Student: The target is the antitoxin HicB from Microbacteriaceae: MIRKLEATAIRDGKWWFIQIPELDTVGQARRISEIDDAAHEVAALWLNVDPSEVEVSVTVLIPDDVKSLWSVANEQESTAREAVKEAARLRREAVRMLADRGITQRDSARLLGLSTQRVNQLTHS

The starting minibinder is: SEEDVDELVDELLEKLKEEPDKFMKYIKEKFDEAKKRGFSGEEFAEFARKFIRRAGEEELDIYKAAGKFAIGLVKKYSGISLEEEKKEVLQ

A model of the two together, with the target as the first chain:
């Protein structure tokens, strides 16, 4: 039977600090790519068991201030994408209102400062 | 003996500086060897106290993990809990 453990890792100075709470022990890794192996090795060493008898799932933590900033950036991008989508909808609506009044695509292009091709695209989108 | 503890401290500090990513395995092996040689629980505890103090004085980057692991090994091998040192290392 394989014992399954949970661990966390956070950057602390030049190293990744690994905690395995169930064992009340720790490990360390220089590179993020080495964290899983380091946690697994420490757990097996601590328990005095063959490495095949233990499995460690590691959650690598992002510093809270970095995570918050990344989240704000994503919110700004989402807001910008929504604004672009709304502008596109409003442009299509404007072209449709002109067409409903019987204004040709050529005349609509002149009124909106667009090419006739662009008005056609907005009509069919 | 005190000499044996001092020698172990010197040896493990050097290992921590030279190959820090292998330190956990190395200190575990050294504790196994020391137990077979008859190290008392108090000698293990004295090792950890001296190791942590000297690692801190030398400002070694990774002494938090190394110190915490050493404290845990002392508890495991001797039953002695080093709570004051644990607080110091984990600050």
């Amino acid at each position: 039977m394989i014992r399954k453990l949970e661990a966390t890792a956070i950057r602390d100075g030049k190293w990744w600090f690994i905690q395995i709470p169930e064992l009340d022990t720790v490990g360390q890794a220089r590179r993020i790519s080495e964290i899983d192996d380091a946690a697994h090795e420490v757990a097996a060493l601590w328990l005095n068991v063959d490495p095949s008898e233990v499995e460690v799932s590691v959650t690598v933590l992002i510093p809270d201030d970095v995570k918050s900033l990344w989240s704000v950036a994503n919110e700004q991008e989402s807001t910008a994408r929504e604004a672009v989508k709304e502008a596109a909808r409003l442009r299509r609506e404007a072209v449709r209102m002109l067409a409903d009044r019987g204004i040709t695509q050529r005349d609509s292009a002149r009124l909106l400062g667009l090419s006739t091709q662009r008005v056609n695209q907005l009509t069919h989108s | 003996s005190e000499e044996d503890v001092d020698e172990l401290v010197d040896e493990l500090l050097e290992k921590l500086k030279e190959e820090p990513d292998k330190f956990m395995k190395y200190i575990k092996e050294k504790f196994d060897e020391a137990k077979k040689r008859g190290f008392s629980g108090e000698e293990f505890a004295e090792f950890a106290r001296k190791f942590i103090r000297r690692a801190g004085e030398e400002e070694l980057d990774i002494y938090k993990a190394a110190g915490k692991f050493a404290i845990g090994l002392v508890k495991k091998y001797s039953g002695i809990s080093l709570e004051e040192e644990k607080k110091e290392v984990l600050q």

All structures and binding outcomes here are computed predictions, not measurements.

What does the first trial, K to R at position 28 in binder helix 2, do?

Tutor: Predicted binding is reduced, so the start remains the incumbent. K28 rests against target L45 and hydrogen-bonds to N48. The arginine variant has no reliable placement, leaving the cause unclear.

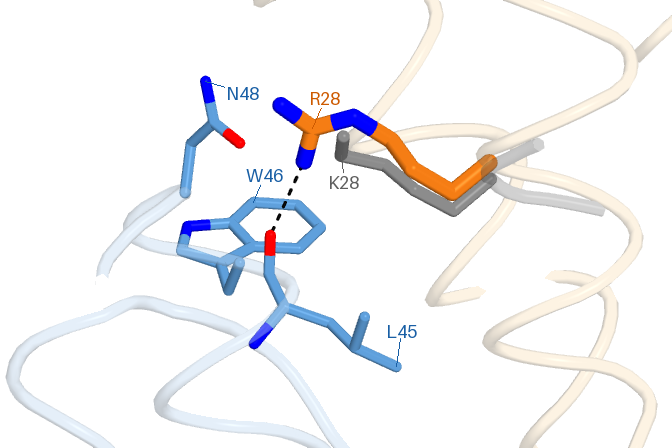
K to R at position 28, with the old side chain gray, the new one orange and target L45, W46 and N48 blue. Each close-up shows one of several predicted models, with close polar atoms joined by dashes; a bond that most other predictions lack is treated as absent in the text.

Student: And I to G at position 62, in a loop?

Tutor: Predicted binding is greatly improved, making this the incumbent. Isoleucine lies against target W15 and Q28, which glycine hardly reaches, but binder D61 gains a hydrogen bond to target W15 and a salt bridge to R30. A smaller, more flexible residue probably lets its neighbour settle in.

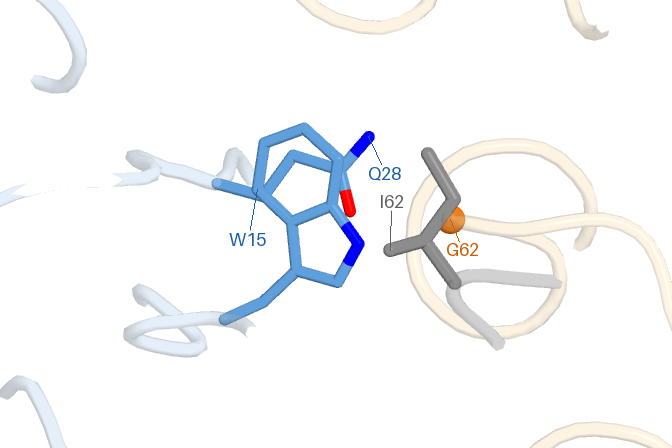
I to G at position 62, beside target W15 and Q28.

Student: What about K to L at position 15, G to P at position 67 and G to K at position 72?

Tutor: The modelled interface deteriorates sharply. Binder K72 gains a salt bridge to target D24, but binder D61 loses target W15 and R30. Positions 15 and 67 make no lasting contact. Proline may distort helix 4, though its effect is not isolated.

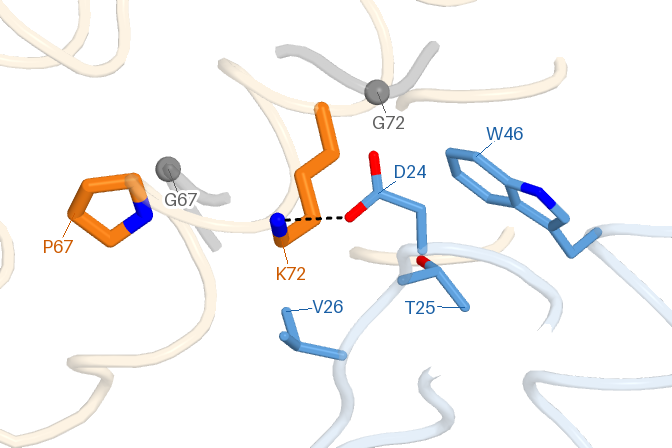
G to K at position 72 and G to P at position 67, with target D24, T25, V26 and W46.

Student: And G to P at position 72 alone?

Tutor: This is a far poorer predicted binder. Glycine only grazes target W46, and the proline variant cannot be placed confidently. Proline lacks the backbone hydrogen-bond donor a helix needs, so it plausibly disrupts helix 4.

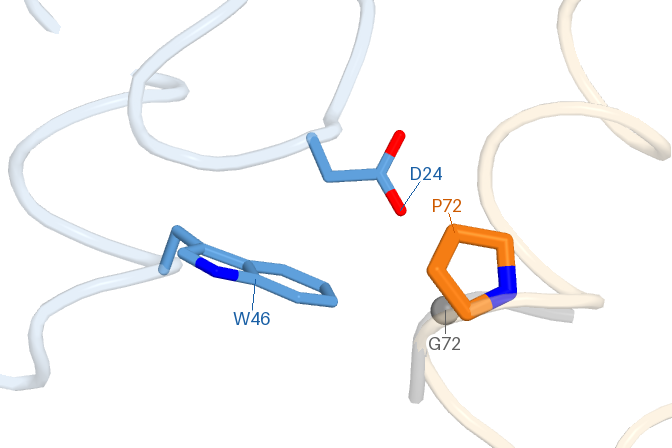
G to P at position 72, with target D24 and W46.

Student: How about K to L at position 25, K to N at position 28 and A to Q at position 65?

Tutor: Predicted binding is greatly reduced, with no dependable pose. In the incumbent, these helix 2 lysines reach target L45 and N48, while binder A65 nestles against target F17 and Q28. Glutamine might crowd that spot, but any of the mutations could be responsible.

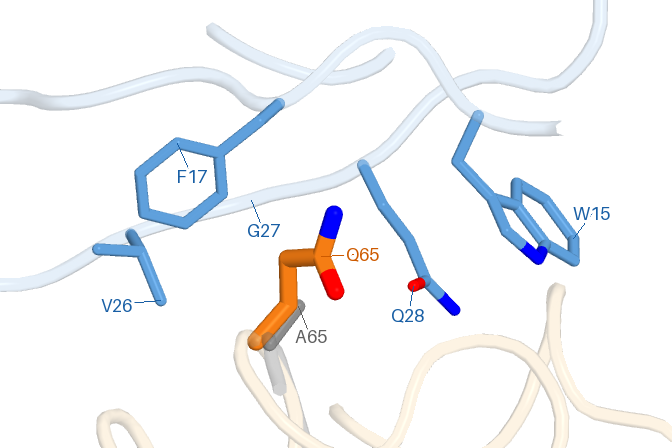
A to Q at position 65, with target W15, F17 and Q28.

Student: What of K to Y at position 68 with L to K at position 73, both in helix 4?

Tutor: The pair is predicted to diminish binding greatly. Tyrosine trades a salt bridge with target D24 for a hydrogen bond and packing along D24 to V26. Binder K73 still meets target W46, though a charged residue may suit that ring less than leucine does.

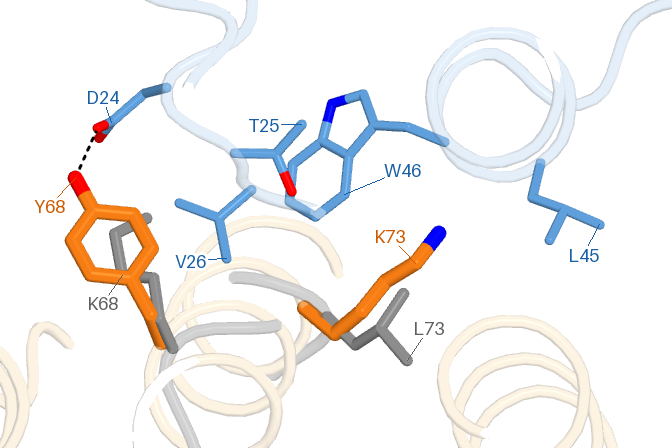
K to Y at position 68 and L to K at position 73, with target D24, V26 and W46.

Student: And D to F at position 61 with K to V at position 64?

Tutor: Predicted binding is much reduced, and no trustworthy pose emerges. The original residues form salt bridges with target R30 and D12 respectively. Hydrophobic replacements cannot, which may explain the drop.

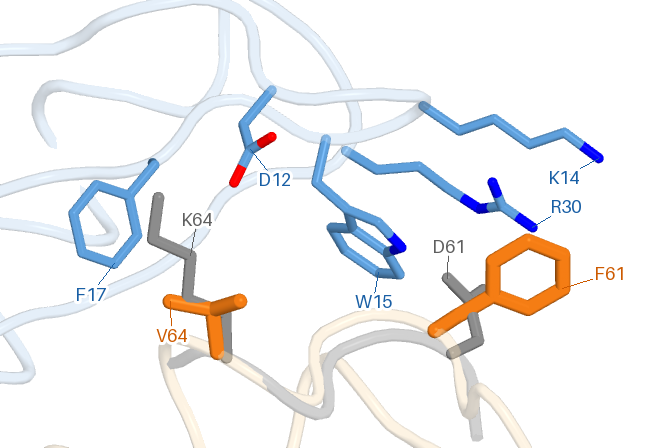
D to F at position 61 and K to V at position 64, with target D12, W15 and R30.

Student: What does P to N at position 20, in a loop, do?

Tutor: The modelled interface deteriorates badly. Proline sits against target W15, which asparagine merely brushes. Binder E19 picks up contacts, but binder D61 and K64 lose their salt bridges to target R30 and D12. The rigid proline ring probably helps align this region.

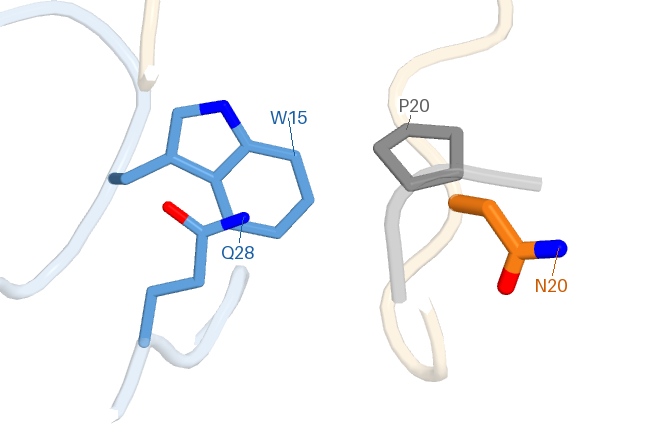
P to N at position 20, beside target W15 and Q28.

Student: And I to A at position 71 with G to K at position 72?

Tutor: Predicted binding is improved, and both mutations enter the incumbent. Binder K72 stretches across target D24, T25, V26 and W46, pairing its charge with D24. That may outweigh the contacts binder K64 loses. Position 71 has no stable contact either way, but could contribute indirectly.

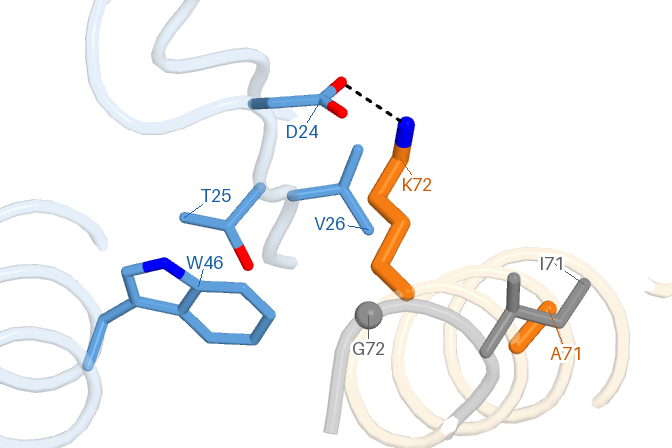
G to K at position 72 and I to A at position 71, with target D24, T25, V26 and W46.

Student: What about K to Y at position 68 by itself?

Tutor: It gives a much poorer predicted binder. Position 68 leaves target F17 for D24, T25 and V26, and binder K75 loses its salt bridge to target D24. Tyrosine may be competing with binder K72 for the same strand.

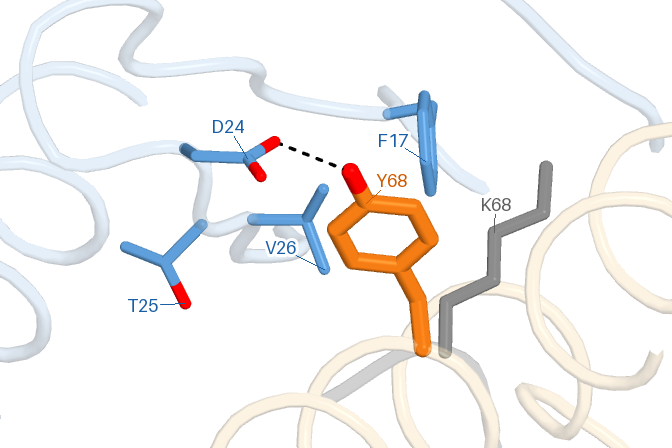
K to Y at position 68, with target F17, D24, T25 and V26.

Student: And F to S at position 23, K to Y at position 68 and K to G at position 72?

Tutor: Together they are predicted to boost binding, giving a new incumbent. Binder Y68 hydrogen-bonds to target D24 and covers D24 to V26, plausibly because glycine vacates that strand. Binder K64 regains target D12 and F17, and binder D21 pairs with target R30. The serine in helix 2 only skims target Q28, and its share is unknown.

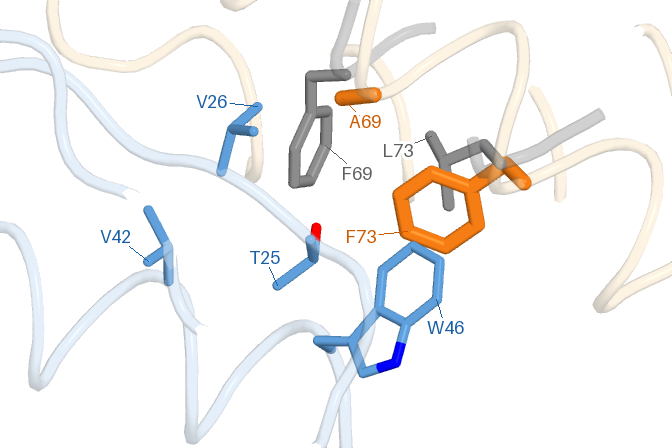

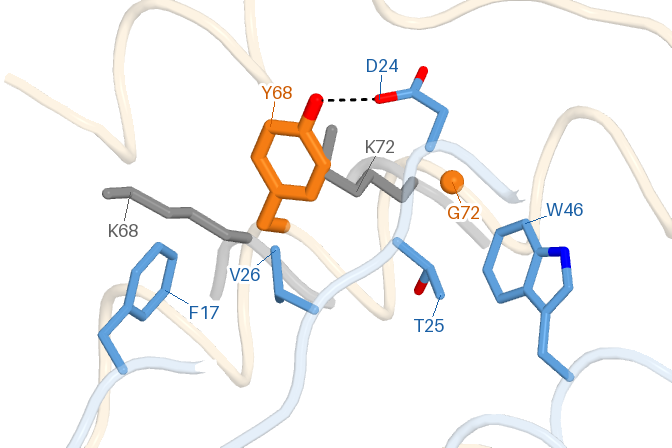

K to Y at position 68 and K to G at position 72, with target D24, T25, V26 and W46.

Student: Trial 11 comes just before that one and starts from the earlier incumbent, with K68 and K72. How do its mutations, K to G at position 68, F to A at position 69 and L to F at position 73, fare?

Tutor: Against that incumbent, predicted binding is greatly reduced, and none is kept. Glycine gives up target F17, and alanine scarcely reaches target V26 and W46, where binder F69 packs. Binder F73 still meets target W46, so lost hydrophobic coverage at the other positions is a likely cause.

Student: Returning to the incumbent with Y68, what of D to W at position 61 with K to Y at position 64?

Tutor: The modelled interface deteriorates markedly. The rings make contact, and tyrosine hydrogen-bonds to target D12, but the salt bridges to target K14, R30 and D12 disappear. Charge pairing seems to matter more here than bulk.

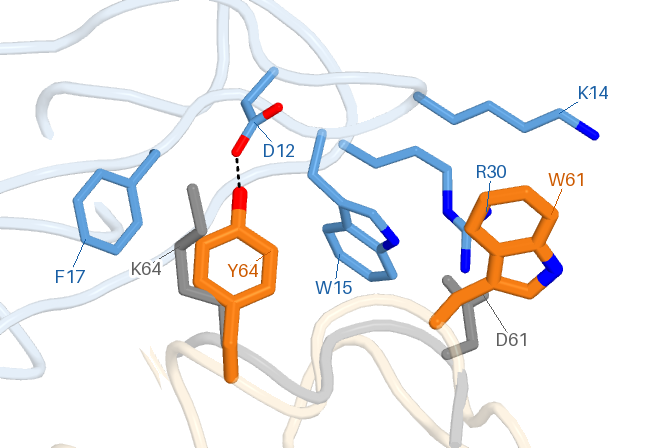
D to W at position 61 and K to Y at position 64, with target D12, K14, W15 and R30.

Student: And K to M at position 64 with Y to R at position 68?

Tutor: Predicted binding is reduced. Methionine loses target D12 and F17, while arginine turns to F17 and abandons target D24 to V26. Binder K86 also loses its salt bridge to target D24. Any of these losses could contribute.

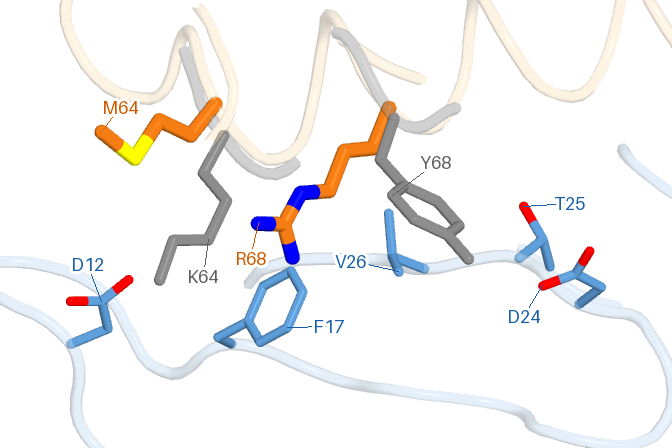
Y to R at position 68 and K to M at position 64, with target D12, F17 and D24.

Student: How about K to V at position 64 with K to I at position 86, the latter in helix 5?

Tutor: That is a poorer predicted binder. Neither replacement holds contact, so their salt bridges to target D12 and D24 vanish, and binder Y68 loses its hydrogen bond. These acidic residues probably favor positive partners.

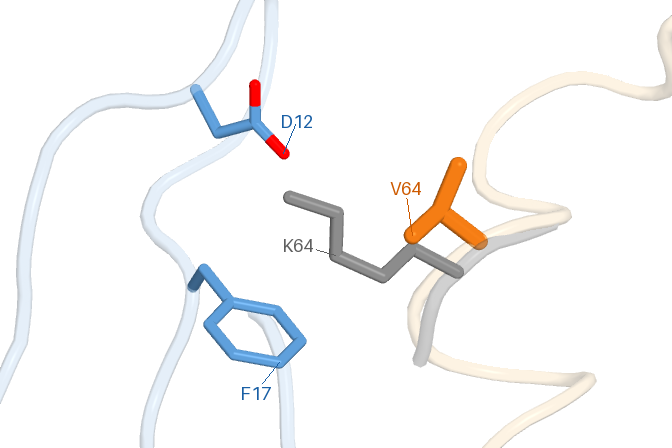
K to V at position 64, with target D12 and F17.

Student: And D to E at position 61, A to W at position 65 and K to H at position 86?

Tutor: They are predicted to diminish binding greatly. Glutamate keeps target R30 but loses K14 and W15, and histidine loses target D24. Tryptophan reaches target D12, yet its bulk may displace neighbours, since binder P20 leaves target W15 and binder K64 leaves target F17.

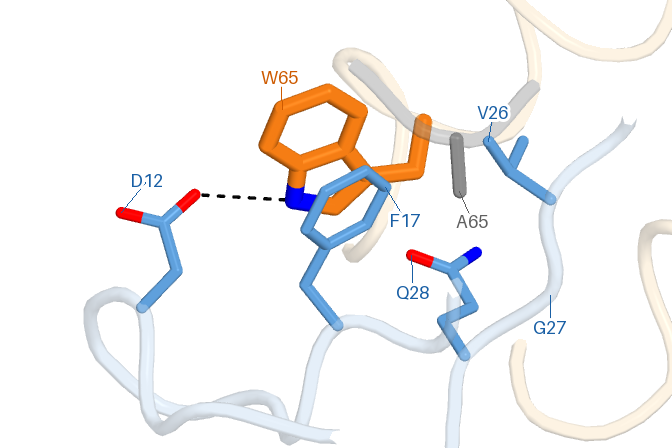
A to W at position 65, with target D12, F17 and Q28.

Student: Which design is best overall?

Tutor: The trial 12 design, a far better predicted binder than the start. It carries F to S at position 23, I to G at position 62, K to Y at position 68 and I to A at position 71: SEEDVDELVDELLEKLKEEPDKSMKYIKEKFDEAKKRGFSGEEFAEFARKFIRRAGEEELDGYKAAGYFAAGLVKKYSGISLEEEKKEVLQ

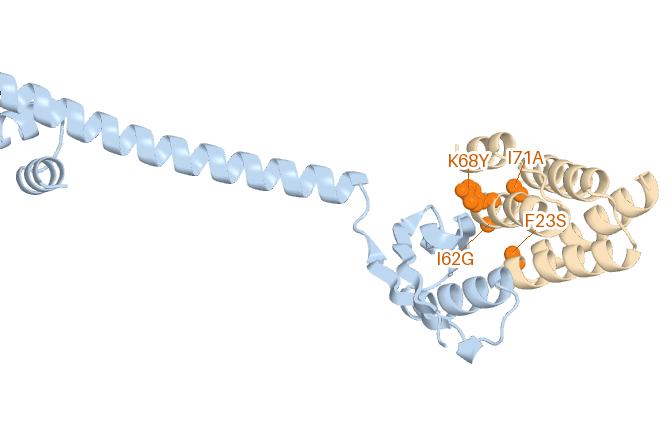
The final complex, with the target pale blue, the binder pale orange and side chains that differ from the start as orange spheres.

Student: What does this target want from a binder?

Tutor: The predictions favor complementary charges: binder D61 facing target K14 and R30, and lysines at positions 64 and 86 facing target D12 and D24. They also favor proline at position 20 against target W15 and glycine at position 62. Hydrophobic packing comes from binder M24, F69 and L73 around target V42 and W46, with a small binder A65 beside target F17.

The target strand from D24 to V26 appears to suit tyrosine at position 68 or lysine at position 72, but not both. Designs fare worse with proline in helix 4, uncharged replacements for the salt bridges, bulk at position 65 or less hydrophobic cover on target W46, although much of that evidence comes from combined mutations.